Notes on a nanobody against a CbiX/SirB N-terminal domain-containing protein

Target, CbiX/SirB N-terminal domain-containing protein from Betaproteobacteria: MSQEDCIARVYSSHAPACSPYRDVCARTMTAEPLVLFAHGARDARWAEPFEAIRTALQAQQPTRRIELAFLEFMQPSLDEVAAALHADGVERALVVPLFLATGGHLRRDLPAMVEAIGVRFPGLEFRIEAPLGESPAMRRAIVDWLAGM
Starting nanobody, the first reference, with each chain numbered sequentially as shown: QVQLQESGGGLVQAGGSLRLSCAASGNISRFSYLGWYRQAPGKERELVASITSGGSTKYADSVKGRFTISRDNAKNTVYLQMNSLKPEDTAVYYCAAVRRTPPGESGLYLIVKGYWGQGTQVTVSS

Here is the predicted structure of the unmutated complex.
């Protein structure tokens, strides 16, 4: 069962398989630093929804290191976040690409970028989730929201 | 758990040749990236040559035509053939690798981790 499946089952009314040990599952998932990875834009206000998500998640998981990184135009870049994690002795981090569409940018550039980071910061393991737009659970959530409009 | 061990460094006269080897303790076919870097005293570590799992190579401008990177998956070894050596090639040479785990093994889209060897000294005398 993936981390996303565990979380989805916790917040679902249909999660009878999640026993009283869901708090342990959630705490285990919050031990690993989390890097939210977004596109970025020249206008600094572009990042406001992503910072709102980071802030809300941080409030739910106060002991977890939660970073927001950008592909272009904004700081920190993914490379800069990787440098900071590496300098702090972090051995593993989970990267979640917050992209609805995955065009050529994400399909080619993200693996190449993460490989270059691997060269520069040995010992740091980047574990990459599927992009947001490729998540069936997130697609369903978007459709449900739209259907209620 | 992955270890990289360089060998083949040493002292050589300008115009000479050396072949560096980097032996990996794991299956080298699992590495998406293999490369050689060098660091001269007082300078930053720089890329010399790299080779991807698909066979694409890249070279620093200063070594093009003189150096050749290659890999032997059966021997779990990457090589750097260095010809027409110059005193400015003097440096510690480091092997680097990036391991890439396919998505199906972890439930994740991608897992990436990088490794460095301990380095081997190359000294080119004039």
């Amino acid at each position: 069962m993936s981390q996303e499946d565990c979380i989805a089952r916790v917040y679902s009314s249909h999660a009878p398989a999640c026993s009283p040990y869901r708090d342990v599952c959630a705490r285990t998932m919050t031990a690993e630093p989390l890097v939210l990875f977004a596109h970025g834009a020249r206008d600094a206000r572009w990042a406001e929804p992503f910072e709102a998500i980071r802030t809300a998640l941080q409030a739910q998981q106060p002991t977890r290191r939660i970073e927001l990184a950008f592909l272009e135009f904004m700081q920190p870049s993914l490379d800069e976040v990787a440098a900071a994690l590496h300098a702090d002795g972090v051995e593993r981090a989970l990267v979640v690409p917050l992209f609805l569409a995955t065009g050529g940018h994400l399909r080619r550039d993200l693996p190449a970028m993460v490989e270059a980071i691997g060269v520069r910061f040995p010992g740091l393991e980047f574990r990459i989730e599927a992009p947001l737009g490729e998540s069936p659970a997130m697609r369903r959530a978007i459709v449900d929201w739209l259907a209620g409009m | 758990q992955v270890q990289l061990q360089e060998s083949g460094g040493g002292l050589v006269q300008a115009g000479g040749s050396l072949r560096l080897s980097c032996a990996a303790s794991g299956n080298i076919s699992r590495f998406s990236y293999l490369g050689w870097y060098r660091q001269a005293p007082g300078k930053e570590r720089e890329l010399v040559a790299s080779i991807t799992s698909g066979g694409s190579t890249k070279y620093a401008d200063s070594v093009k035509g003189r150096f050749t990177i290659s890999r032997d998956n059966a021997k779990n070894t990457v090589y750097l053939q260095m010809n027409s050596l110059k005193p400015e090639d003097t440096a510690v040479y480091y092997c680097a690798a990036v391991r890439r785990t396919p998505p199906g093994e972890s439930g994740l889209y991608l897992i990436v981790k990088g490794y460095w060897g301990q380095g081997t000294q190359v000294t080119v005398s004039s």
Every structure and every change in binding described here is a computer model's prediction; none was observed in an experiment.

Against the target, V112M + G114L makes for a far worse binder, by prediction. Both positions lie in CDR3. In the reference, Val112 packs against the target's Val114 and Glu115 and shares a backbone-to-backbone hydrogen bond with Phe126, while Gly114 makes another with Gly123. With Met112 and Leu114, the model finds no clear placement for either residue. Bulk where glycine had none may be part of the problem, but the two substitutions are not separated. The starting design remains the reference.

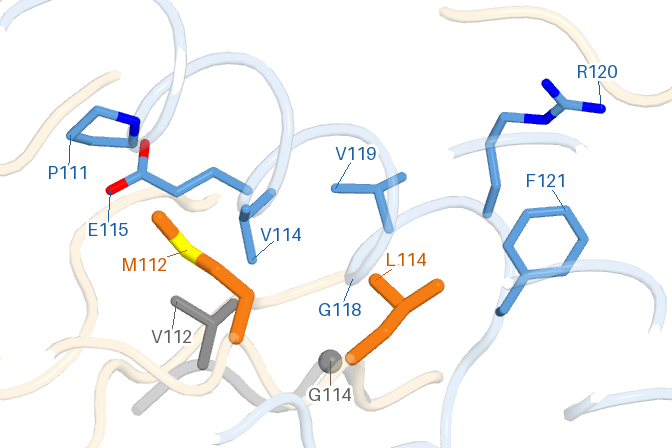
Close-up of V112M + G114L laid onto the earlier design's pose, with the old side chains gray, the new ones orange and target residues including Val114, Glu115 and Val119 blue. In every panel, a dashed line is a polar contact in that particular model; the text counts only contacts that most of the models share.

Here's what L108V + Y109S does to this binder: it lowers the predicted affinity. In CDR3, Leu108 packs on the target's Arg127 and Glu129, and Tyr109 covers Ile128, Glu129 and Ala130 while its backbone bonds to that of Ile128. Val108 only grazes the strand. Ser109 keeps the backbone bond and adds a side-chain hydrogen bond to the backbone of Ile128, but loses the packing. Smaller side chains probably cover too little surface here. The reference is unchanged.

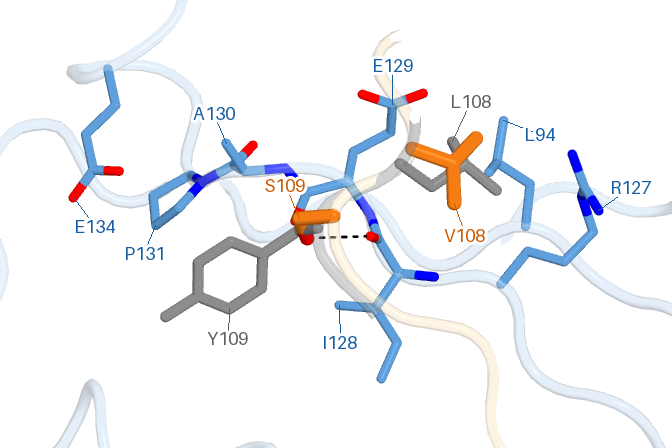
Close-up of L108V + Y109S beside target residues Arg127, Ile128, Glu129 and Ala130.

Y33W + V112Y in the binder is predicted to weaken binding to the target severely. Tyr33, in CDR1, packs on the target's Val119; Val112 has the contacts already described, with Val114, Glu115 and Phe126. Neither Trp33 nor Tyr112 gets a dependable position in the model. Both new side chains are larger, so crowding is possible, but the pair doesn't show which one matters. The starting design stays the reference.

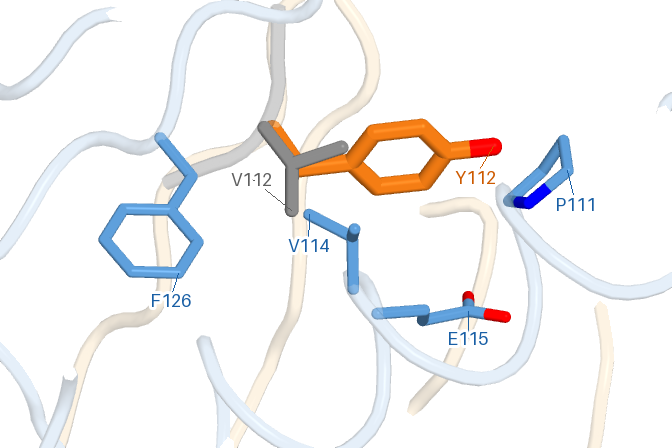
Close-up of V112Y near target residues Pro111, Val114, Glu115 and Phe126.

Regarding the target, the V98Y + Y109N variant is predicted to be a far worse binder than the reference. Val98, in CDR3, is a compact hydrophobic contact for the target's Glu115 and Val119, and Tyr109 lies over residues 128 to 130. The model can't place Tyr98 or Asn109 reliably. Asn109 gives up an aromatic ring and Tyr98 adds one, and either change could upset the fit. The reference stands.

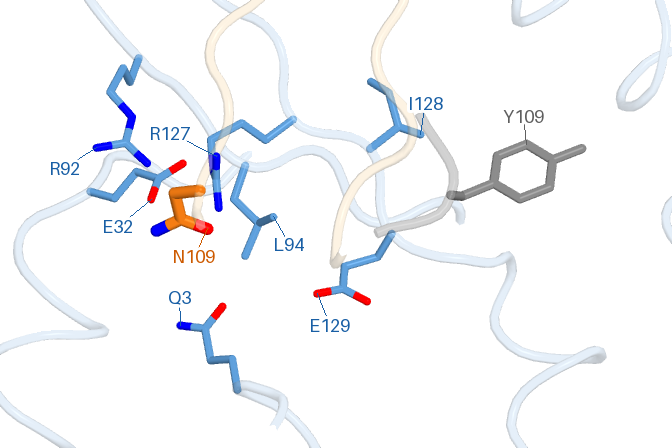
Close-up of Y109N laid onto the earlier design's pose, near target residues Arg127, Ile128 and Glu129.

Binding to the target under Y33M + G114Q is, by prediction, badly impaired. Tyr33 loses its aromatic ring, and Gly114, whose backbone pairs with that of the target's Gly123, gains a long polar side chain. The modelled positions of Met33 and Gln114 are both too uncertain to read contacts from. Added bulk at 114 is again a plausible cause, though not an isolated one. The starting design is kept.

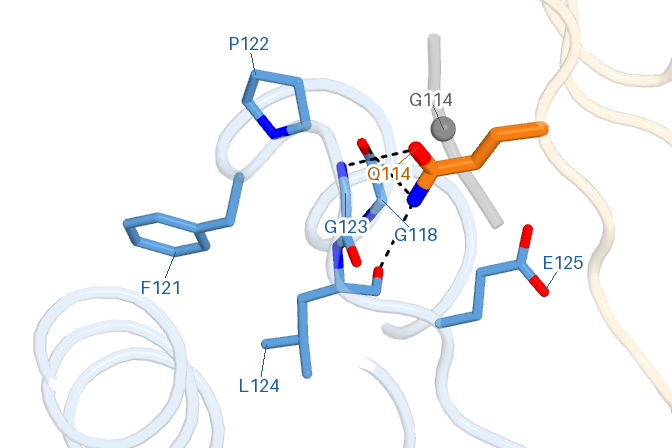
Close-up of G114Q near target residues Pro122, Gly123 and Leu124.

It is through P103L + Y109Q + V112Y that the binder is modified next, and its predicted affinity rises. All three positions are in CDR3. Pro103 has no steady target contact, and Leu103 just brushes Arg127. Gln109 gives up the backbone bond to Ile128 but packs on Arg127 and Glu129 and hydrogen-bonds to Glu129. Tyr112 keeps the contacts of Val112 and adds Ile128, perhaps because its side chain is larger. Elsewhere, Arg100 loses its salt bridge with the target's Glu115. The gain belongs to the three together, and this variant becomes the reference.

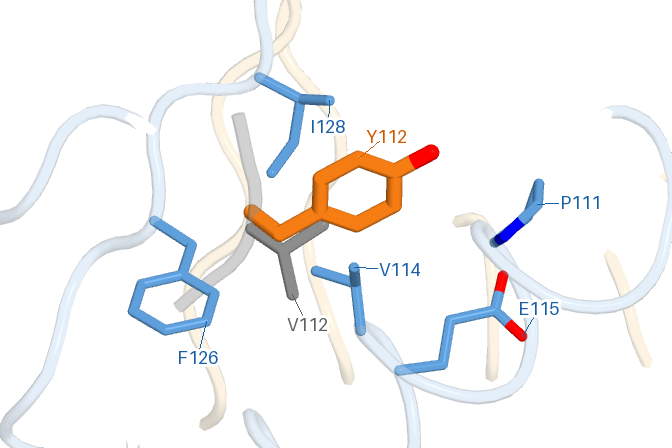
Close-up of V112Y near target residues Val114, Glu115, Phe126 and Ile128.

Against the target, L108W + Q109W makes for a far worse binder in the model. Leu108 now packs on the target's Ala130, while Gln109 has its packing and hydrogen bond at Glu129. Neither tryptophan is placed with any certainty. Two large aromatic side chains in a row may be more than this part of the interface can hold. The reference keeps Leu108 and Gln109.

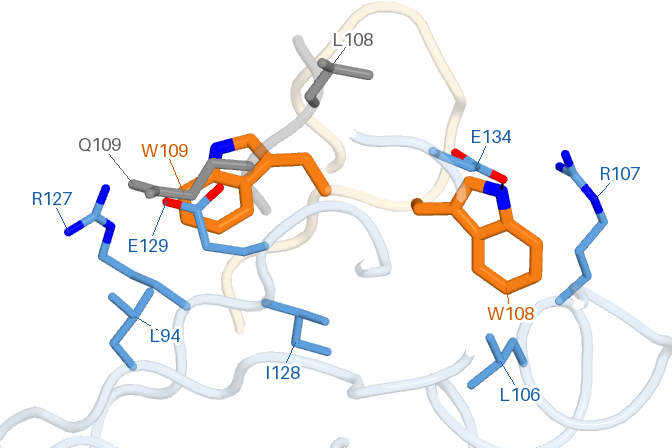
Close-up of L108W + Q109W near target residues Arg127, Ile128, Glu129 and Glu134.

Here's what V98N + L110T + Y112S does to this binder: it lowers the predicted affinity drastically. Val98 packs on the target's Glu115 and Gly118, Leu110 holds a backbone pairing with Ile128, and Tyr112 spans Val114, Glu115 and Ile128. All three replacements lack a trustworthy position. Each is more polar than what it replaces, so lost hydrophobic contact is a reasonable suspicion, with the blame unassigned. The reference is retained.

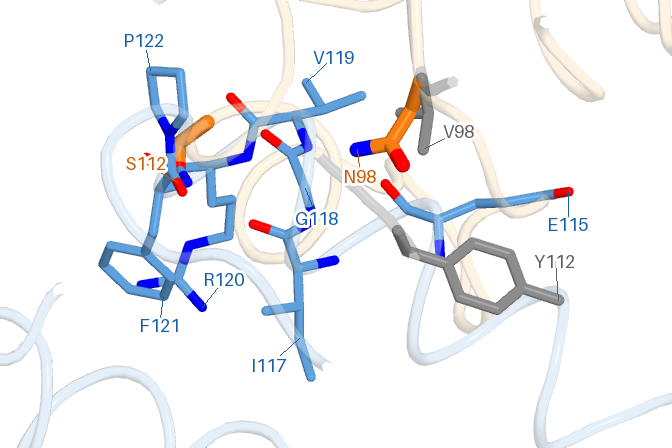
Close-up of V98N + Y112S laid onto the earlier design's pose, near target residues Glu115, Gly118 and Val119.

G107E + I111T in the binder is predicted to weaken binding to the target greatly. Gly107 has no steady contact with the target, whereas Ile111 packs on its Glu125 and Arg127. The model leaves both Glu107 and Thr111 without a settled position. Thr111 is smaller and more polar than isoleucine, which may cost packing, but the contacts don't show which substitution does the harm. The reference is unchanged.

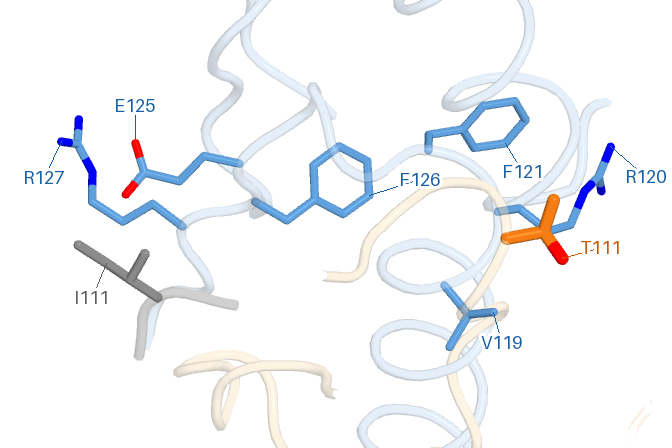
Close-up of I111T laid onto the earlier design's pose, near target residues Glu125, Phe126 and Arg127.

Regarding the target, the L108Y + Y112R variant is predicted to be a far worse binder than the reference. Leu108 sits on the target's Ala130, and Tyr112 on Val114, Glu115 and Ile128. Tyr108 and Arg112 both lack a clear modelled position. Although Arg112 could in principle attract Glu115, a charged side chain suits Val114 and Ile128 poorly, which may outweigh that. The reference stays in place.

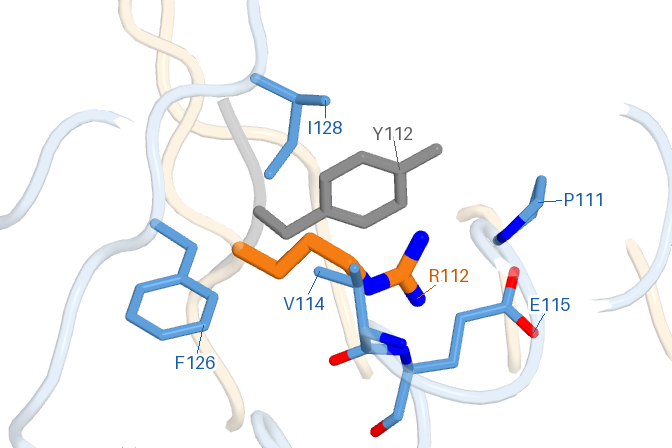
Close-up of Y112R laid onto the earlier design's pose, near target residues Val114, Glu115 and Ile128.

Binding to the target under V98H + L108V is severely impaired, the model predicts. Val98 touches the target's Glu115 and Gly118, and Leu108 touches Ala130. Neither His98 nor Val108 can be positioned reliably. Histidine is larger and more polar than valine, and may fit less well beside Gly118. Val108 could also contribute, so the cause remains open. The reference is kept.

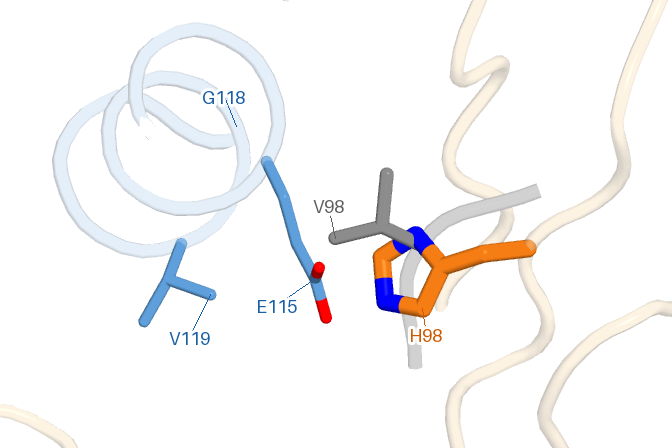
Close-up of V98H near target residues Glu115, Gly118 and Val119.

It is through Y33P + L108Y that the binder is modified, and its predicted affinity falls steeply. Tyr33 packs on the target's Glu115 and Val119, and Leu108 on Ala130. Pro33 has no aromatic ring to cover that helix, a likely loss, while Tyr108 is bulkier and more polar than leucine. The model offers no dependable contacts for either. The reference doesn't change.

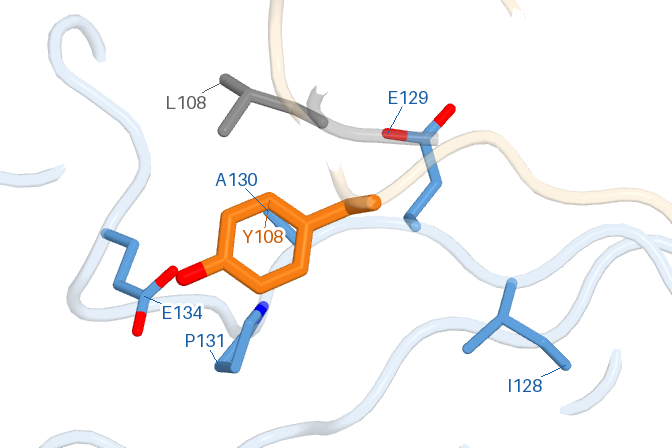
Close-up of L108Y laid onto the earlier design's pose, near target residues Glu129, Ala130 and Pro131.

Against the target, Y33R + L108N + G114V makes for a far worse binder, again by prediction. Arg33 brings positive charge towards the target's Glu115, Asn108 replaces a hydrophobic side chain with a polar one, and Val114 adds bulk where glycine grazes Gly118 and Pro122. None of the three is confidently placed. Charge attraction at 33 evidently doesn't rescue the combination, and the contacts can't divide the blame. The reference remains.

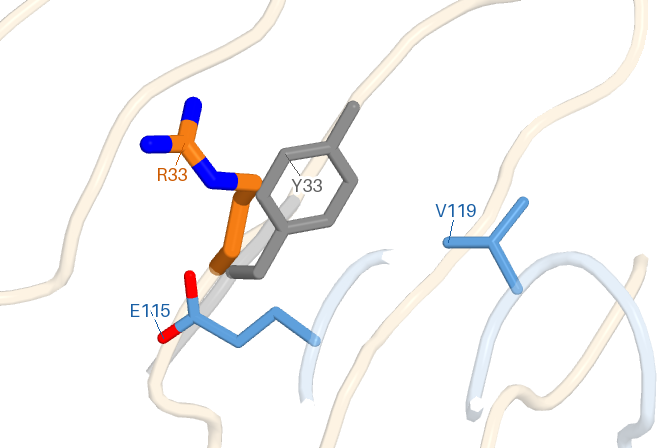
Close-up of Y33R laid onto the earlier design's pose, near target residues Glu115 and Val119.

Here's what G107E + L110Y does to this binder: it raises the predicted affinity. Gly107 had no steady contact, but Glu107 packs on the target's Arg107 and forms a salt bridge with it, opposite charges that probably outweigh the nearby negative Glu134. Tyr110 keeps the backbone pairing with Ile128. Ser106 also gains a hydrogen bond to Glu134. The two substitutions share the credit, and this variant becomes the reference.

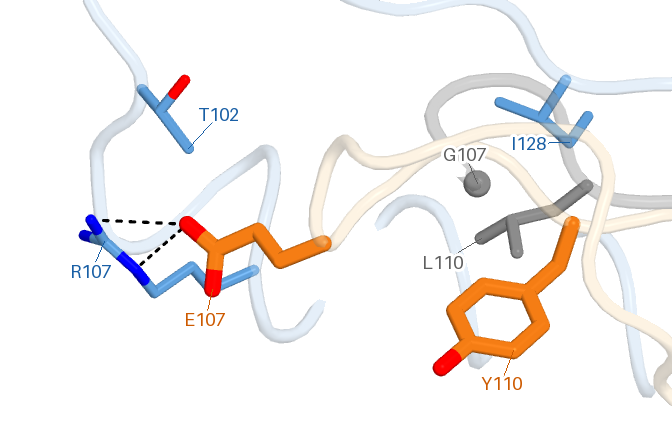
Close-up of G107E + L110Y near target residues Thr102, Arg107 and Ile128.

V98A + E107D in the binder is predicted to weaken binding to the target very strongly. Ala98 merely skims Glu115 and Val119, where Val98 packed on Glu115 and Gly118. Asp107 retains the salt bridge with the target's Arg107 but not the packing. Framework Trp116 also loses its contacts with Val119. Both new side chains are shorter, so reduced coverage is a likely factor. The reference keeps Val98 and Glu107.

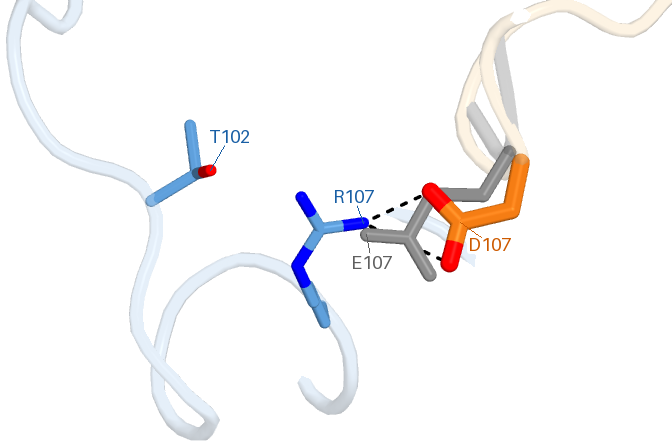
Close-up of E107D near target residues Thr102 and Arg107.

Regarding the target, the E105S + L108F variant is predicted to be a better binder than the reference. Position 105 has no steady target contact before or after. Leu108, which now packs on the target's Leu106 and Pro131, gives way to Phe108, which reaches Thr102 and Arg107 as well. The larger hydrophobic side chain plausibly explains the wider contact, though E105S can't be ruled out as a contributor. This variant becomes the reference.

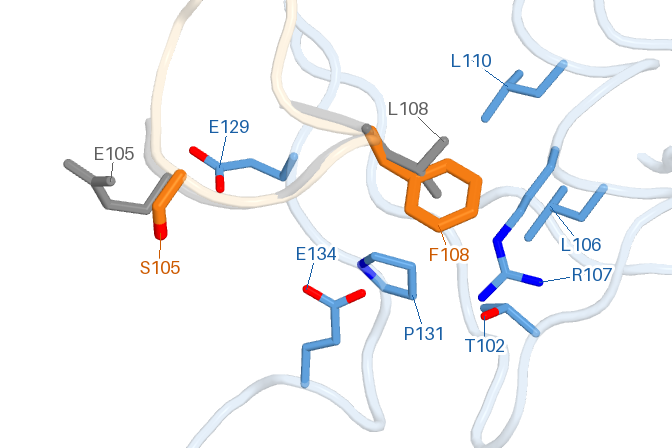
Close-up of E105S + L108F near target residues Thr102, Leu106, Arg107 and Pro131.

Binding to the target under F108L + I111T is predicted to be about the same. Leu108 gives up Thr102 and Arg107 but keeps Leu106 and Pro131. Thr111 exchanges packing on Glu125 for hydrogen bonds to Glu125 and to the backbone of Phe126, and still packs on Arg127. The new polar contacts may offset the lost packing. With no clear gain, the reference stays as it was.

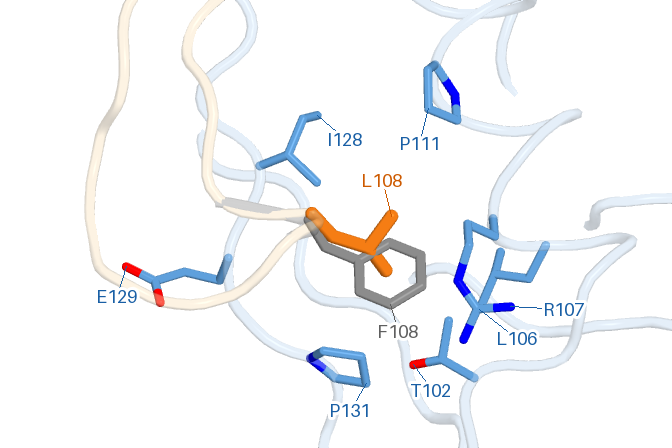
Close-up of F108L near target residues Thr102, Leu106, Arg107 and Pro131.

The best design overall is therefore the E105S + L108F variant, which also carries P103L, G107E, Y109Q, L110Y and V112Y. It is predicted to bind far better than the starting design.
Final design: QVQLQESGGGLVQAGGSLRLSCAASGNISRFSYLGWYRQAPGKERELVASITSGGSTKYADSVKGRFTISRDNAKNTVYLQMNSLKPEDTAVYYCAAVRRTPLGSSEFQYIYKGYWGQGTQVTVSS

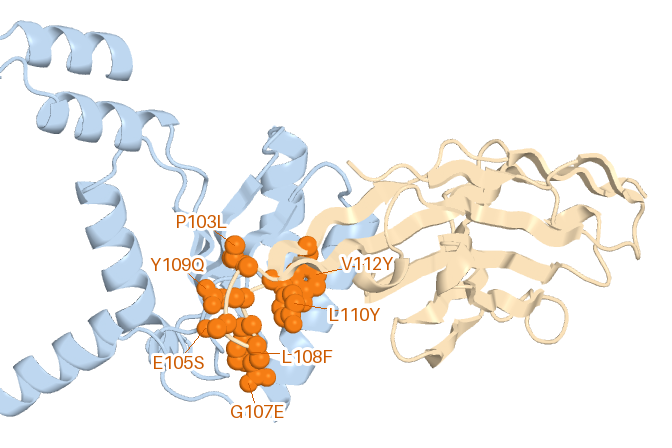
The whole final complex, with the target pale blue, the binder pale orange and the side chains that differ from the start shown as orange spheres.

What the predictions favor is a CDR3 that covers the target's strand from Glu125 to Ile128 and reaches the helices on either side. Position 112 favors tyrosine, which spans Val114 and Ile128; methionine, serine and arginine appear only in losing variants. Position 108 favors leucine or phenylalanine against Leu106 and Pro131, while valine, tyrosine, tryptophan and asparagine all fared badly in company. Position 107 favors glutamate, to pair with the target's Arg107, though it failed alongside I111T in an earlier background. Position 109 favors glutamine, which bonds to Glu129, and position 110 accepts leucine or tyrosine. Position 111 suits isoleucine, with threonine tolerated in one setting and not in another.

Near Glu115 and Val119, the safest choices are to keep Val98 and Tyr33, and to leave Gly114 without a side chain. Every replacement tried at these three positions ended in a far worse prediction, but always with another substitution present, so the warning is strong without being proof for any one of them. Above all, the predictions advise against crowding position 114, trimming or adding polarity at position 98, and relying on charge alone to replace a well-packed side chain.